# Reading an antibody interface with a PTS EIIA domain

The starting design is an antibody Fv that sits on its target, a PTS EIIA type-4 domain-containing protein from Bacillota, mainly through CDR-H2 and CDR-L3. Every structure and effect described here is computed, and none comes from measurement.

Target: MDKPQILLLTHGGWGMSLVKGVRMILGAVDFVDEVPLLPEMTLPEYLGKVKAQVEKLPEGSLILTDVFGGTTTNVGAKLGKDFNIKVYSGLNAPMLLEACSQITFTGALNPDTVLASGQEAVKDVVAEVMNAMNNR

Starting design: VH: EVQLVQSGAEVKKPGSSVKVSCKASGYTFTDYSASWVRQAPGQGLEWMGEIIIEEDFAYYAQKFQGRVTITADESTSTAYMELSSLRSEDTAVYYCARGAEGDTYLAYWGQGTLVTVSS VL: NFMLTQPHSVSESPGKTVTISCTRSSGSIGSSYVQWYQQRPGSAPTTVIYRDPERPSGVPDRFSGSIDSSSNSASLTISGLKTEDEADYYCQSFDFLYYNFVFGGGTKLTVL

Predicted starting complex, target first:
């Protein structure tokens, strides 16, 4: 398998719920895996589990984590550096949808636009609506 | 018998650094993590970080990120903790501790190293 | 991110029973195991309870640990108090979000 993969690192494994939502929009998505951090895991145990997945990732793959500064992100940062894989924290639905859309329709990832999509999608929605109304 | 033997007490000036050593014996050094915990006079315990020796990966508590460096030398079975930019509130007893196999508690502790930061 | 709150001190007579509480400020006490450490003056801590109720080999069965989900707390109970039990006692849990060994503030046990 040479197409890029997405690896999710989350506390408790909630990333797969986002994947279910993305599948409702895009259909088959078979290139996303998750290594959940569970409460009983030690750091060496989690590091070992994530390393086993990261070393299998094709070139151009992406790691997405939940909380900046959290355990998943720090493990992801270490392994992303070691294996030269991009790592972004702050996993959200727009970020995952963009990454999955790119792989589905182009067979590749542009990490910069994945990050930008996730960042730009987070809005104060009422303020955005009010501002748009005032500028008409 | 698991033993963790730490270096002796130190007196330091504010703004300097201290490096405390912890020599392990009685077990396979690389099979376990090594943690550092401090205790200010009359205060409780505060975890600073650990190193996964086999992976050469140090993980730090957020409070200490940027000031603490934890390392290990496999050839001497010795872990180290270096704390930089010392302040008077860094005066404490510094303990090394070995994690428990497959658990999230600290099973074996060194004797402690008093670090005093004074002008 | 969470704190563990213990009473500052407790005292009780030899032969009696004491209970030391450890209350978690946010998130469930049950989300991680609770350990208890004993520290005598001038000494390093030693484990008396791990994984909530478990005792390491060599710890007398008069030491017991428990969890109370309704008060979001753990407790260390020492029955048949002896003067040698006079020490500081710390609870410890684990913050898996930020990977941190979180200690309670400690409880000084006096045996009078």
């Amino acid at each position: 398998m040479d197409k890029p993969q997405i690896l999710l690192l989350t506390h408790g494994g909630w990333g797969m719920s986002l994947v279910k939502g993305v599948r409702m929009i895009l259909g088959a998505v078979d290139f996303v895996d998750e290594v959940p951090l569970l409460p009983e895991m030690t750091l060496p145990e989690y590091l070992g589990k994530v390393k086993a997945q990261v070393e299998k990732l094709p070139e151009g793959s992406l790691i997405l984590t939940d909380v900046f500064g959290g355990t998943t992100t720090n493990v992801g940062a270490k392994l992303g550096k070691d294996f030269n894989i991009k790592v972004y924290s702050g996993l959200n639905a727009p970020m995952l949808l963009e990454a999955c859309s790119q792989i589905t329709f182009t067979g590749a990832l542009n990490p910069d636009t994945v990050l930008a999509s996730g960042q730009e999608a987070v809005k104060d929605v009422v303020a955005e609506v009010m501002n748009a109304m005032n500028n008409r | 018998e698991v033993q963790l033997v730490q270096s002796g007490a130190e007196v330091k000036k504010p703004g300097s650094s201290v490096k405390v050593s912890c020599k392990a014996s009685g077990y396979t050094f690389t099979d376990y993590s090594a943690s550092w915990v401090r205790q200010a006079p009359g205060q409780g315990l505060e975890w600073m970080g650990e190193i996964i020796i086999e992976e050469d990966f140090a993980y730090y508590a957020q409070k200490f990120q940027g000031r603490v460096t934890i390392t290990a030398d496999e050839s001497t079975s010795t872990a180290y903790m270096e704390l930089s930019s010392l302040r008077s509130e860094d005066t404490a007893v510094y303990y090394c501790a070995r994690g428990a196999e497959g658990d999230t508690y600290l099973a074996y502790w060194g004797q402690g190293t008093l670090v005093t930061v004074s002008s | 991110n969470f704190m563990l709150t213990q009473p500052h001190s407790v005292s009780e007579s030899p032969g009696k029973t004491v209970t030391i509480s450890c209350t978690r400020s946010s998130g469930s006490i049950g989300s991680s195991y609770v350990q208890w450490y004993q520290q005598r003056p001038g000494s390093a801590p030693t484990t008396v309870i791990y994984r909530d109720p478990e005792r390491p080999s060599g710890v007398p069965d008069r030491f017991s640990g428990s969890i109370d989900s309704s008060s979001n707390s753990a407790s260390l109970t020492i029955s048949g108090l002896k003067t040698e039990d006079e020490a500081d006692y710390y609870c410890q849990s684990f913050d898996f979000l930020y990977y941190n060994f979180v200690f309670g503030g400690g409880t000084k046990l006096t045996v009078l």

The prefixes H: and L: mark the antibody's heavy and light chains, and target residues have no prefix. Numbering runs sequentially along each chain.

In CDR-H2, H:Ile52 and H:Phe57 rest against helical Leu43 and Leu47, H:Glu55 pairs with Lys51, and H:Tyr59 reaches Thr71 and Asn74. In CDR-L3, the stretch from L:Phe96 to L:Tyr99 covers strand residues His11 and Leu37 and nearby loops, with backbone hydrogen bonds to His11 and Thr71. Each variant is compared with the baseline, the best design so far.

## L:Y99F

What happens when L:Tyr99 in CDR-L3 loses its hydroxyl?

Prediction: L:Y99F is predicted to impair binding severely. Tyrosine lies against Leu43 and Thr71 and hydrogen-bonds to Thr71 through its backbone. Phenylalanine could in principle do the same, yet the variant cannot be placed reliably, so these contacts do not explain the loss. Tyrosine stays.

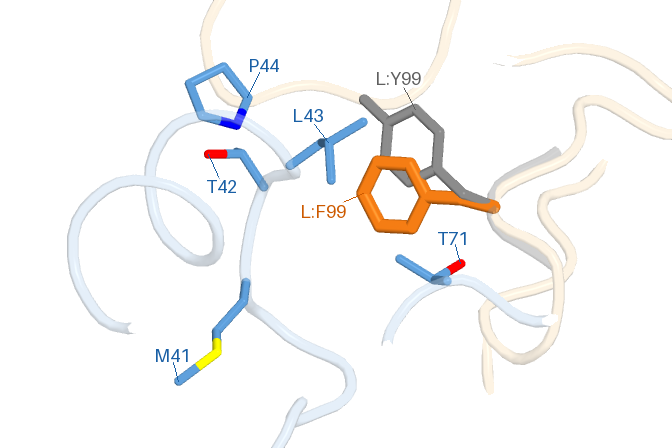
L:Y99F near Met41, Leu43 and Thr71, with the old side chain gray, the new one orange and target residues blue. These views use one predicted model apiece and draw its polar contacts as dashes; the text follows the consensus of the predictions, so the two can differ.

## L:F96V

Can a small, branched valine stand in for L:Phe96 in the same loop?

Prediction: Predicted affinity decreases with L:F96V. The phenyl ring spans His11, Leu37 and Pro39, whereas the variant has no dependable pose. Valine is probably too short to cover this patch, and the baseline stands.

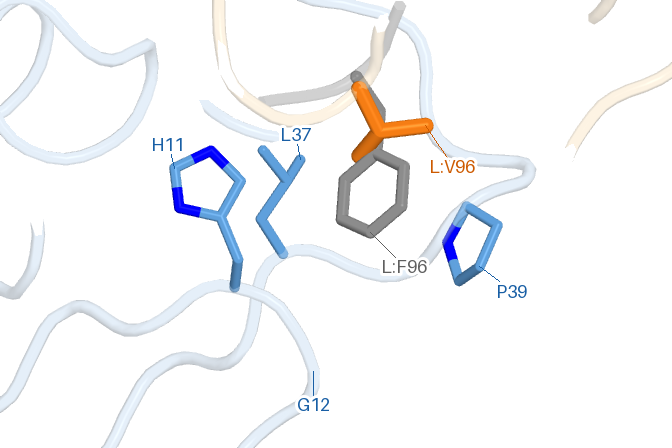
L:F96V beside His11, Leu37 and Pro39.

## L:L97A

What follows from trimming the neighbouring L:Leu97 to a methyl group?

Prediction: The calculation strongly disfavors L:L97A. Leucine nestles against His11 and Val67 while its backbone bonds to His11 and Thr71. No convincing placement emerges with alanine, suggesting that the larger side chain helps seat that backbone. Leucine is retained.

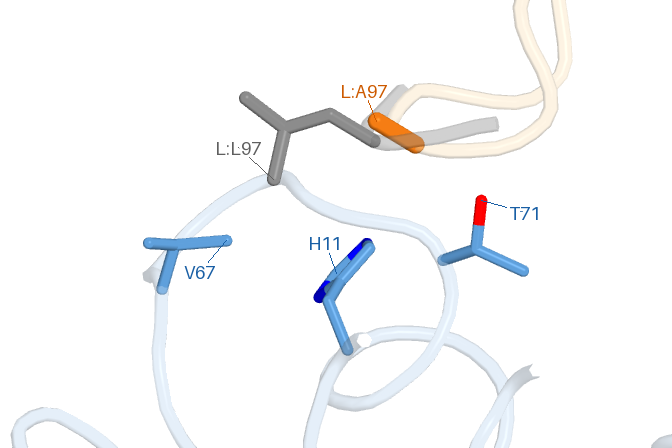
L:L97A with His11, Val67 and Thr71.

## L:Y98F

Does the hydroxyl of L:Tyr98, also in CDR-L3, matter?

Prediction: L:Y98F leaves predicted affinity about the same. Either ring lies over Val67, Gly69 and Gly70. Glycines expose the backbone to a flat side chain, so the ring probably matters more than its tip. The baseline keeps tyrosine.

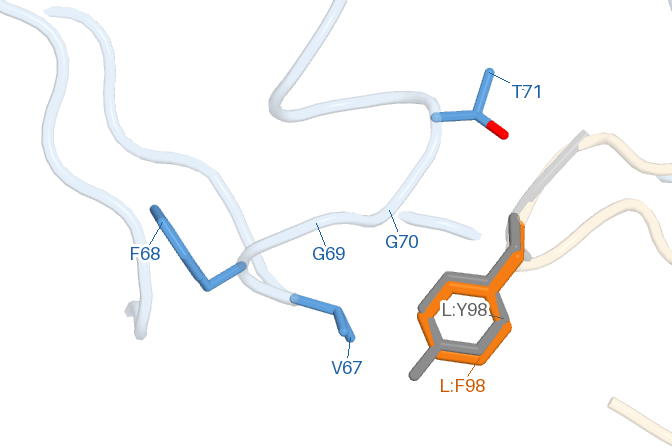
L:Y98F by the target stretch from Val67 to Thr71.

## H:Y59F

How does the same replacement fare at H:Tyr59 in CDR-H2?

Prediction: H:Y59F is predicted to destabilize the complex greatly. Tyrosine touches Leu43, Thr71 and Asn74 and hydrogen-bonds to the latter two. Phenylalanine cannot form those bonds, and the variant's pose is uncertain. A wholly nonpolar ring may suit these polar neighbours poorly, and it is not adopted.

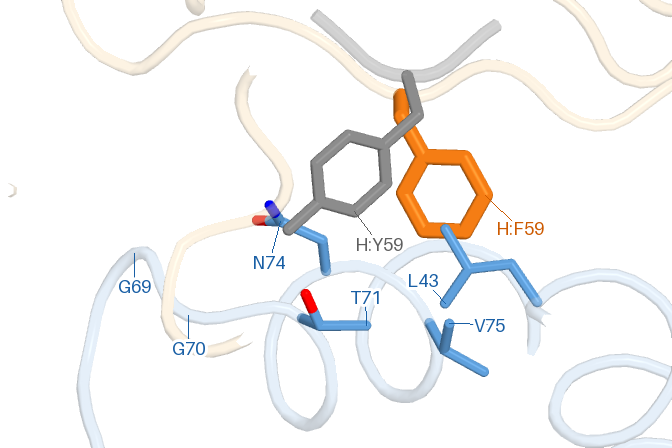
H:Y59F among Leu43, Thr71 and Asn74.

## L:S31I

What if the small, polar L:Ser31 in CDR-L1 becomes isoleucine?

Prediction: L:S31I is predicted to improve binding. Serine only grazes Pro39, while isoleucine settles against it, plausibly burying more of the nonpolar proline ring. Nearby, L:Phe96 gains contact with Leu38 and loses its backbone hydrogen bond to Thr71. This variant becomes the baseline.

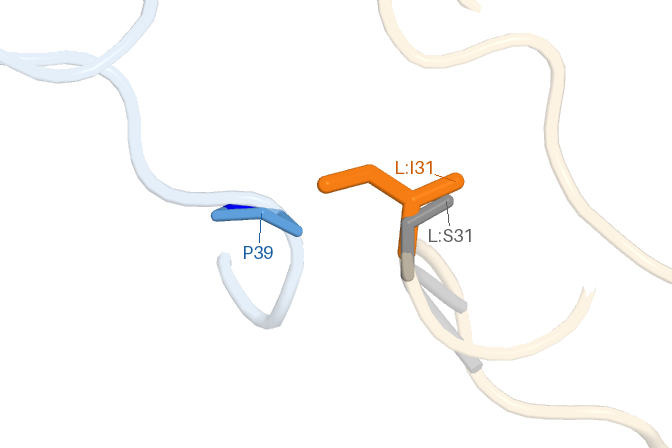
L:S31I next to Pro39.

## H:Y59N

Can a short, polar asparagine replace H:Tyr59?

Prediction: The predicted effect of H:Y59N is roughly neutral. In this baseline, tyrosine contacts Leu43 and Thr71 and both touches and hydrogen-bonds to Asn74. Asparagine keeps only Leu43, but H:Phe57 picks up Asn74 and Val75, which may compensate. Unlike phenylalanine, asparagine also keeps a polar group here. The baseline is unchanged.

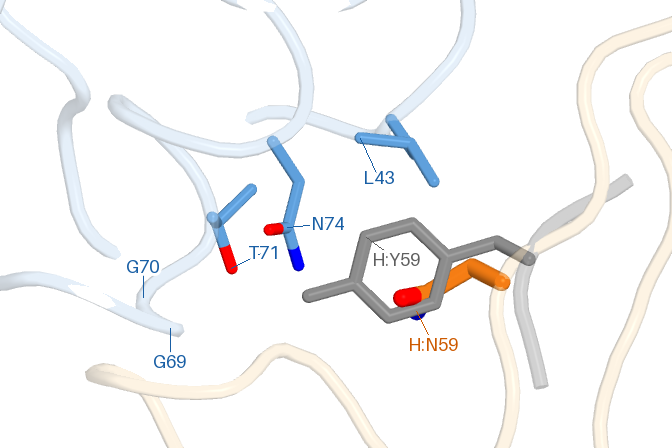
H:Y59N with Leu43, Thr71 and Asn74.

## H:F57Y

What does adding a hydroxyl to H:Phe57 in CDR-H2 do?

Prediction: Predicted affinity decreases sharply with H:F57Y. The baseline ring leans on Leu47 and Lys78, and the variant yields no trustworthy pose. The hydroxyl may crowd this helical surface or be buried without a partner. Phenylalanine remains.

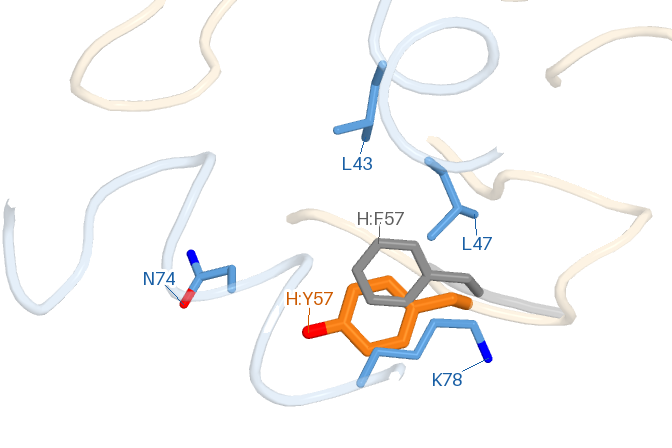
H:F57Y laid onto the baseline pose, with Leu43, Leu47, Asn74 and Lys78.

## H:I52V

Is valine, one carbon smaller, interchangeable with H:Ile52 in CDR-H2?

Prediction: H:I52V is heavily disfavored by the calculation. Isoleucine meets Leu43, Pro44 and Leu47, while the valine variant cannot be positioned with confidence. This nonpolar patch seems to need isoleucine's full reach, and the replacement is dropped.

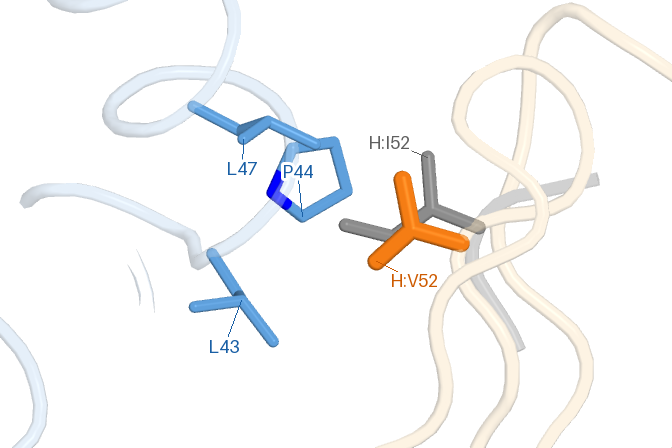
H:I52V laid onto the baseline pose, with Leu43, Pro44 and Leu47.

## L:F96V revisited

Does valine at L:96 behave differently with L:Ile31 present?

Prediction: The predicted effect of L:F96V is again negative. Valine keeps Leu37 and Pro39 and gains a backbone hydrogen bond to Thr71, but gives up the ring's packing against His11 and Leu38. L:Ile31 also loses Pro39. The ring appears both to cover the patch and to support its neighbour, and it stays.

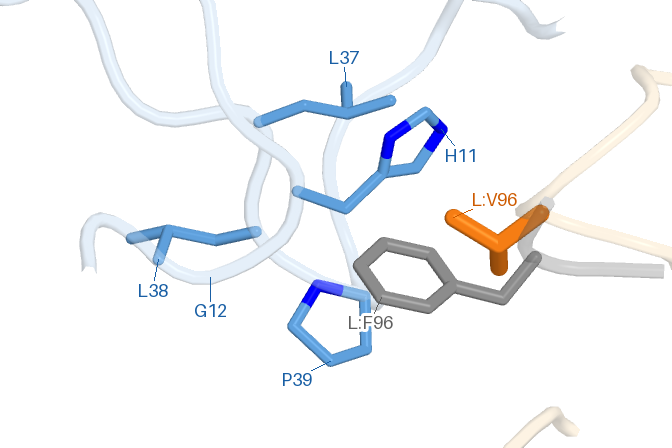
L:F96V with His11, Leu37, Leu38 and Pro39.

## L:F94L

What happens when L:Phe94 in CDR-L3 shrinks to leucine?

Prediction: L:F94L is predicted to stabilize the complex greatly. Phenylalanine has no lasting contact with the target, and leucine merely brushes Pro39, so direct contacts do not explain so large a change. Leucine may let the loop settle more favorably. The replacement joins L:S31I in the baseline.

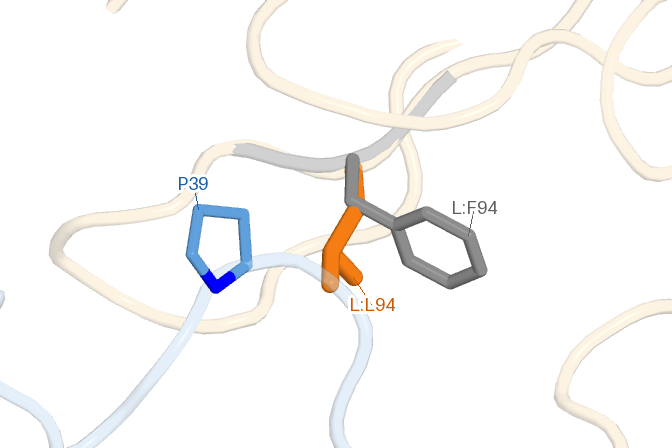
L:F94L near Pro39.

## H:Y59N revisited

How does asparagine at H:59 fare alongside L:Leu94?

Prediction: Predicted affinity increases with H:Y59N. Tyrosine now contacts only Leu43, so it has no hydrogen bonds to the target left to lose. Asparagine preserves that contact, and H:Phe57 gains Leu43 and Val75, perhaps because its smaller neighbour leaves more room. H:Y59N is carried forward.

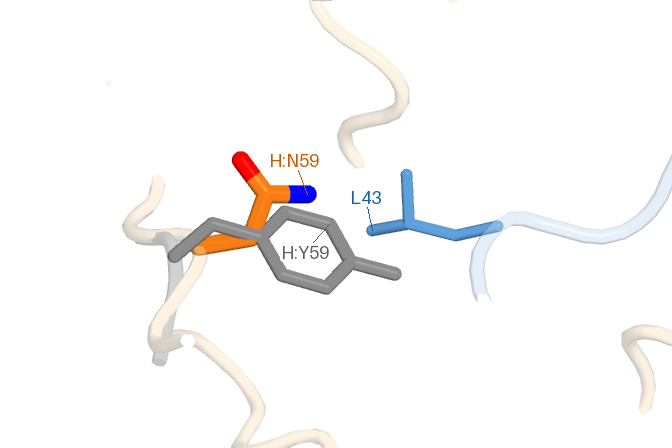
H:Y59N beside Leu43.

## H:A34I

Does a bulkier isoleucine at H:Ala34 in CDR-H1 make a difference?

Prediction: The calculation is essentially indifferent to H:A34I. Neither residue makes a persistent contact with the target, so the added bulk probably offers the interface nothing. Alanine stays.

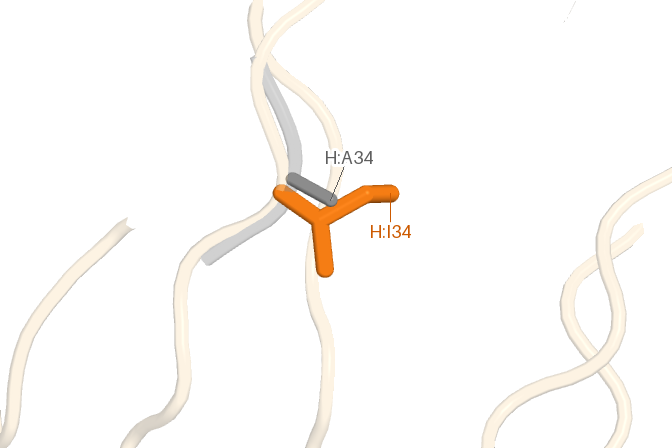
H:A34I, with no target residue close enough to be drawn.

## H:E55Q

What if H:Glu55 in CDR-H2 trades its carboxylate for a neutral amide?

Prediction: H:E55Q is predicted to impair binding drastically. Glutamate rests on Leu47, forms a salt bridge with Lys51 and bonds to Lys78 through its backbone. Glutamine is similar in size, yet gives no reliable pose, which points to the lost charge pair. Glutamate is kept.

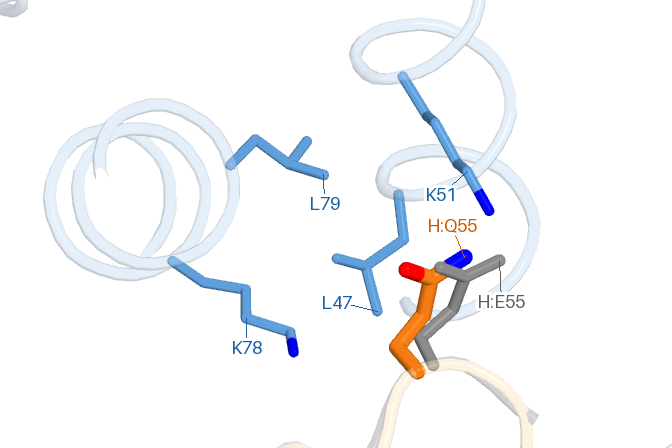
H:E55Q laid onto the baseline pose, with Leu47, Lys51 and Lys78.

## What this target wants from a binder

The best design is L:S31I/L:F94L/H:Y59N. It has a confidently modelled interface and is predicted to bind far better than the start.

Final design: VH: EVQLVQSGAEVKKPGSSVKVSCKASGYTFTDYSASWVRQAPGQGLEWMGEIIIEEDFANYAQKFQGRVTITADESTSTAYMELSSLRSEDTAVYYCARGAEGDTYLAYWGQGTLVTVSS VL: NFMLTQPHSVSESPGKTVTISCTRSSGSIGISYVQWYQQRPGSAPTTVIYRDPERPSGVPDRFSGSIDSSSNSASLTISGLKTEDEADYYCQSLDFLYYNFVFGGGTKLTVL

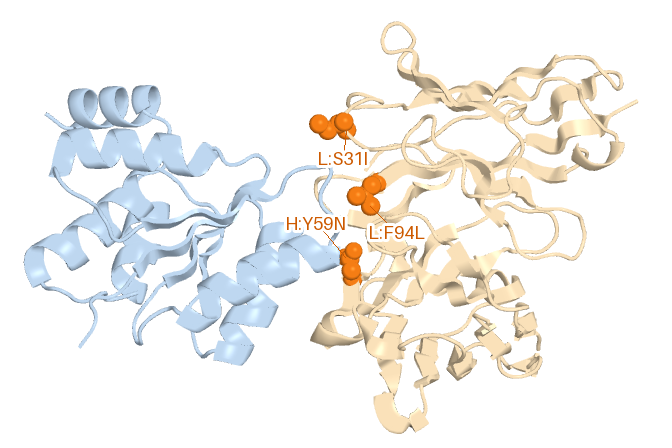
The final complex, with the target pale blue, the binder pale orange and side chains that differ from the start as orange spheres.

On the target's helices, the predictions favor closely fitting nonpolar side chains, H:Ile52 and H:Phe57, with a negative charge at H:55 facing Lys51. At H:59 they favor a polar group, with asparagine preferred to tyrosine only once L:Leu94 is present.

On the light chain, they favor isoleucine at L:31 against Pro39, leucine at L:94, an aromatic ring at L:96 and leucine at L:97, whose backbone bonds to His11 and Thr71. Either tested ring serves at L:98. At L:99 they favor tyrosine, which in the final model hydrogen-bonds to the backbone of Leu38 and Met41, a possible reason its hydroxyl matters.

The predictions argue against shortening H:Ile52, L:Phe96 or L:Leu97, neutralizing H:Glu55, adding a hydroxyl to H:Phe57, or placing phenylalanine at H:59 or L:99.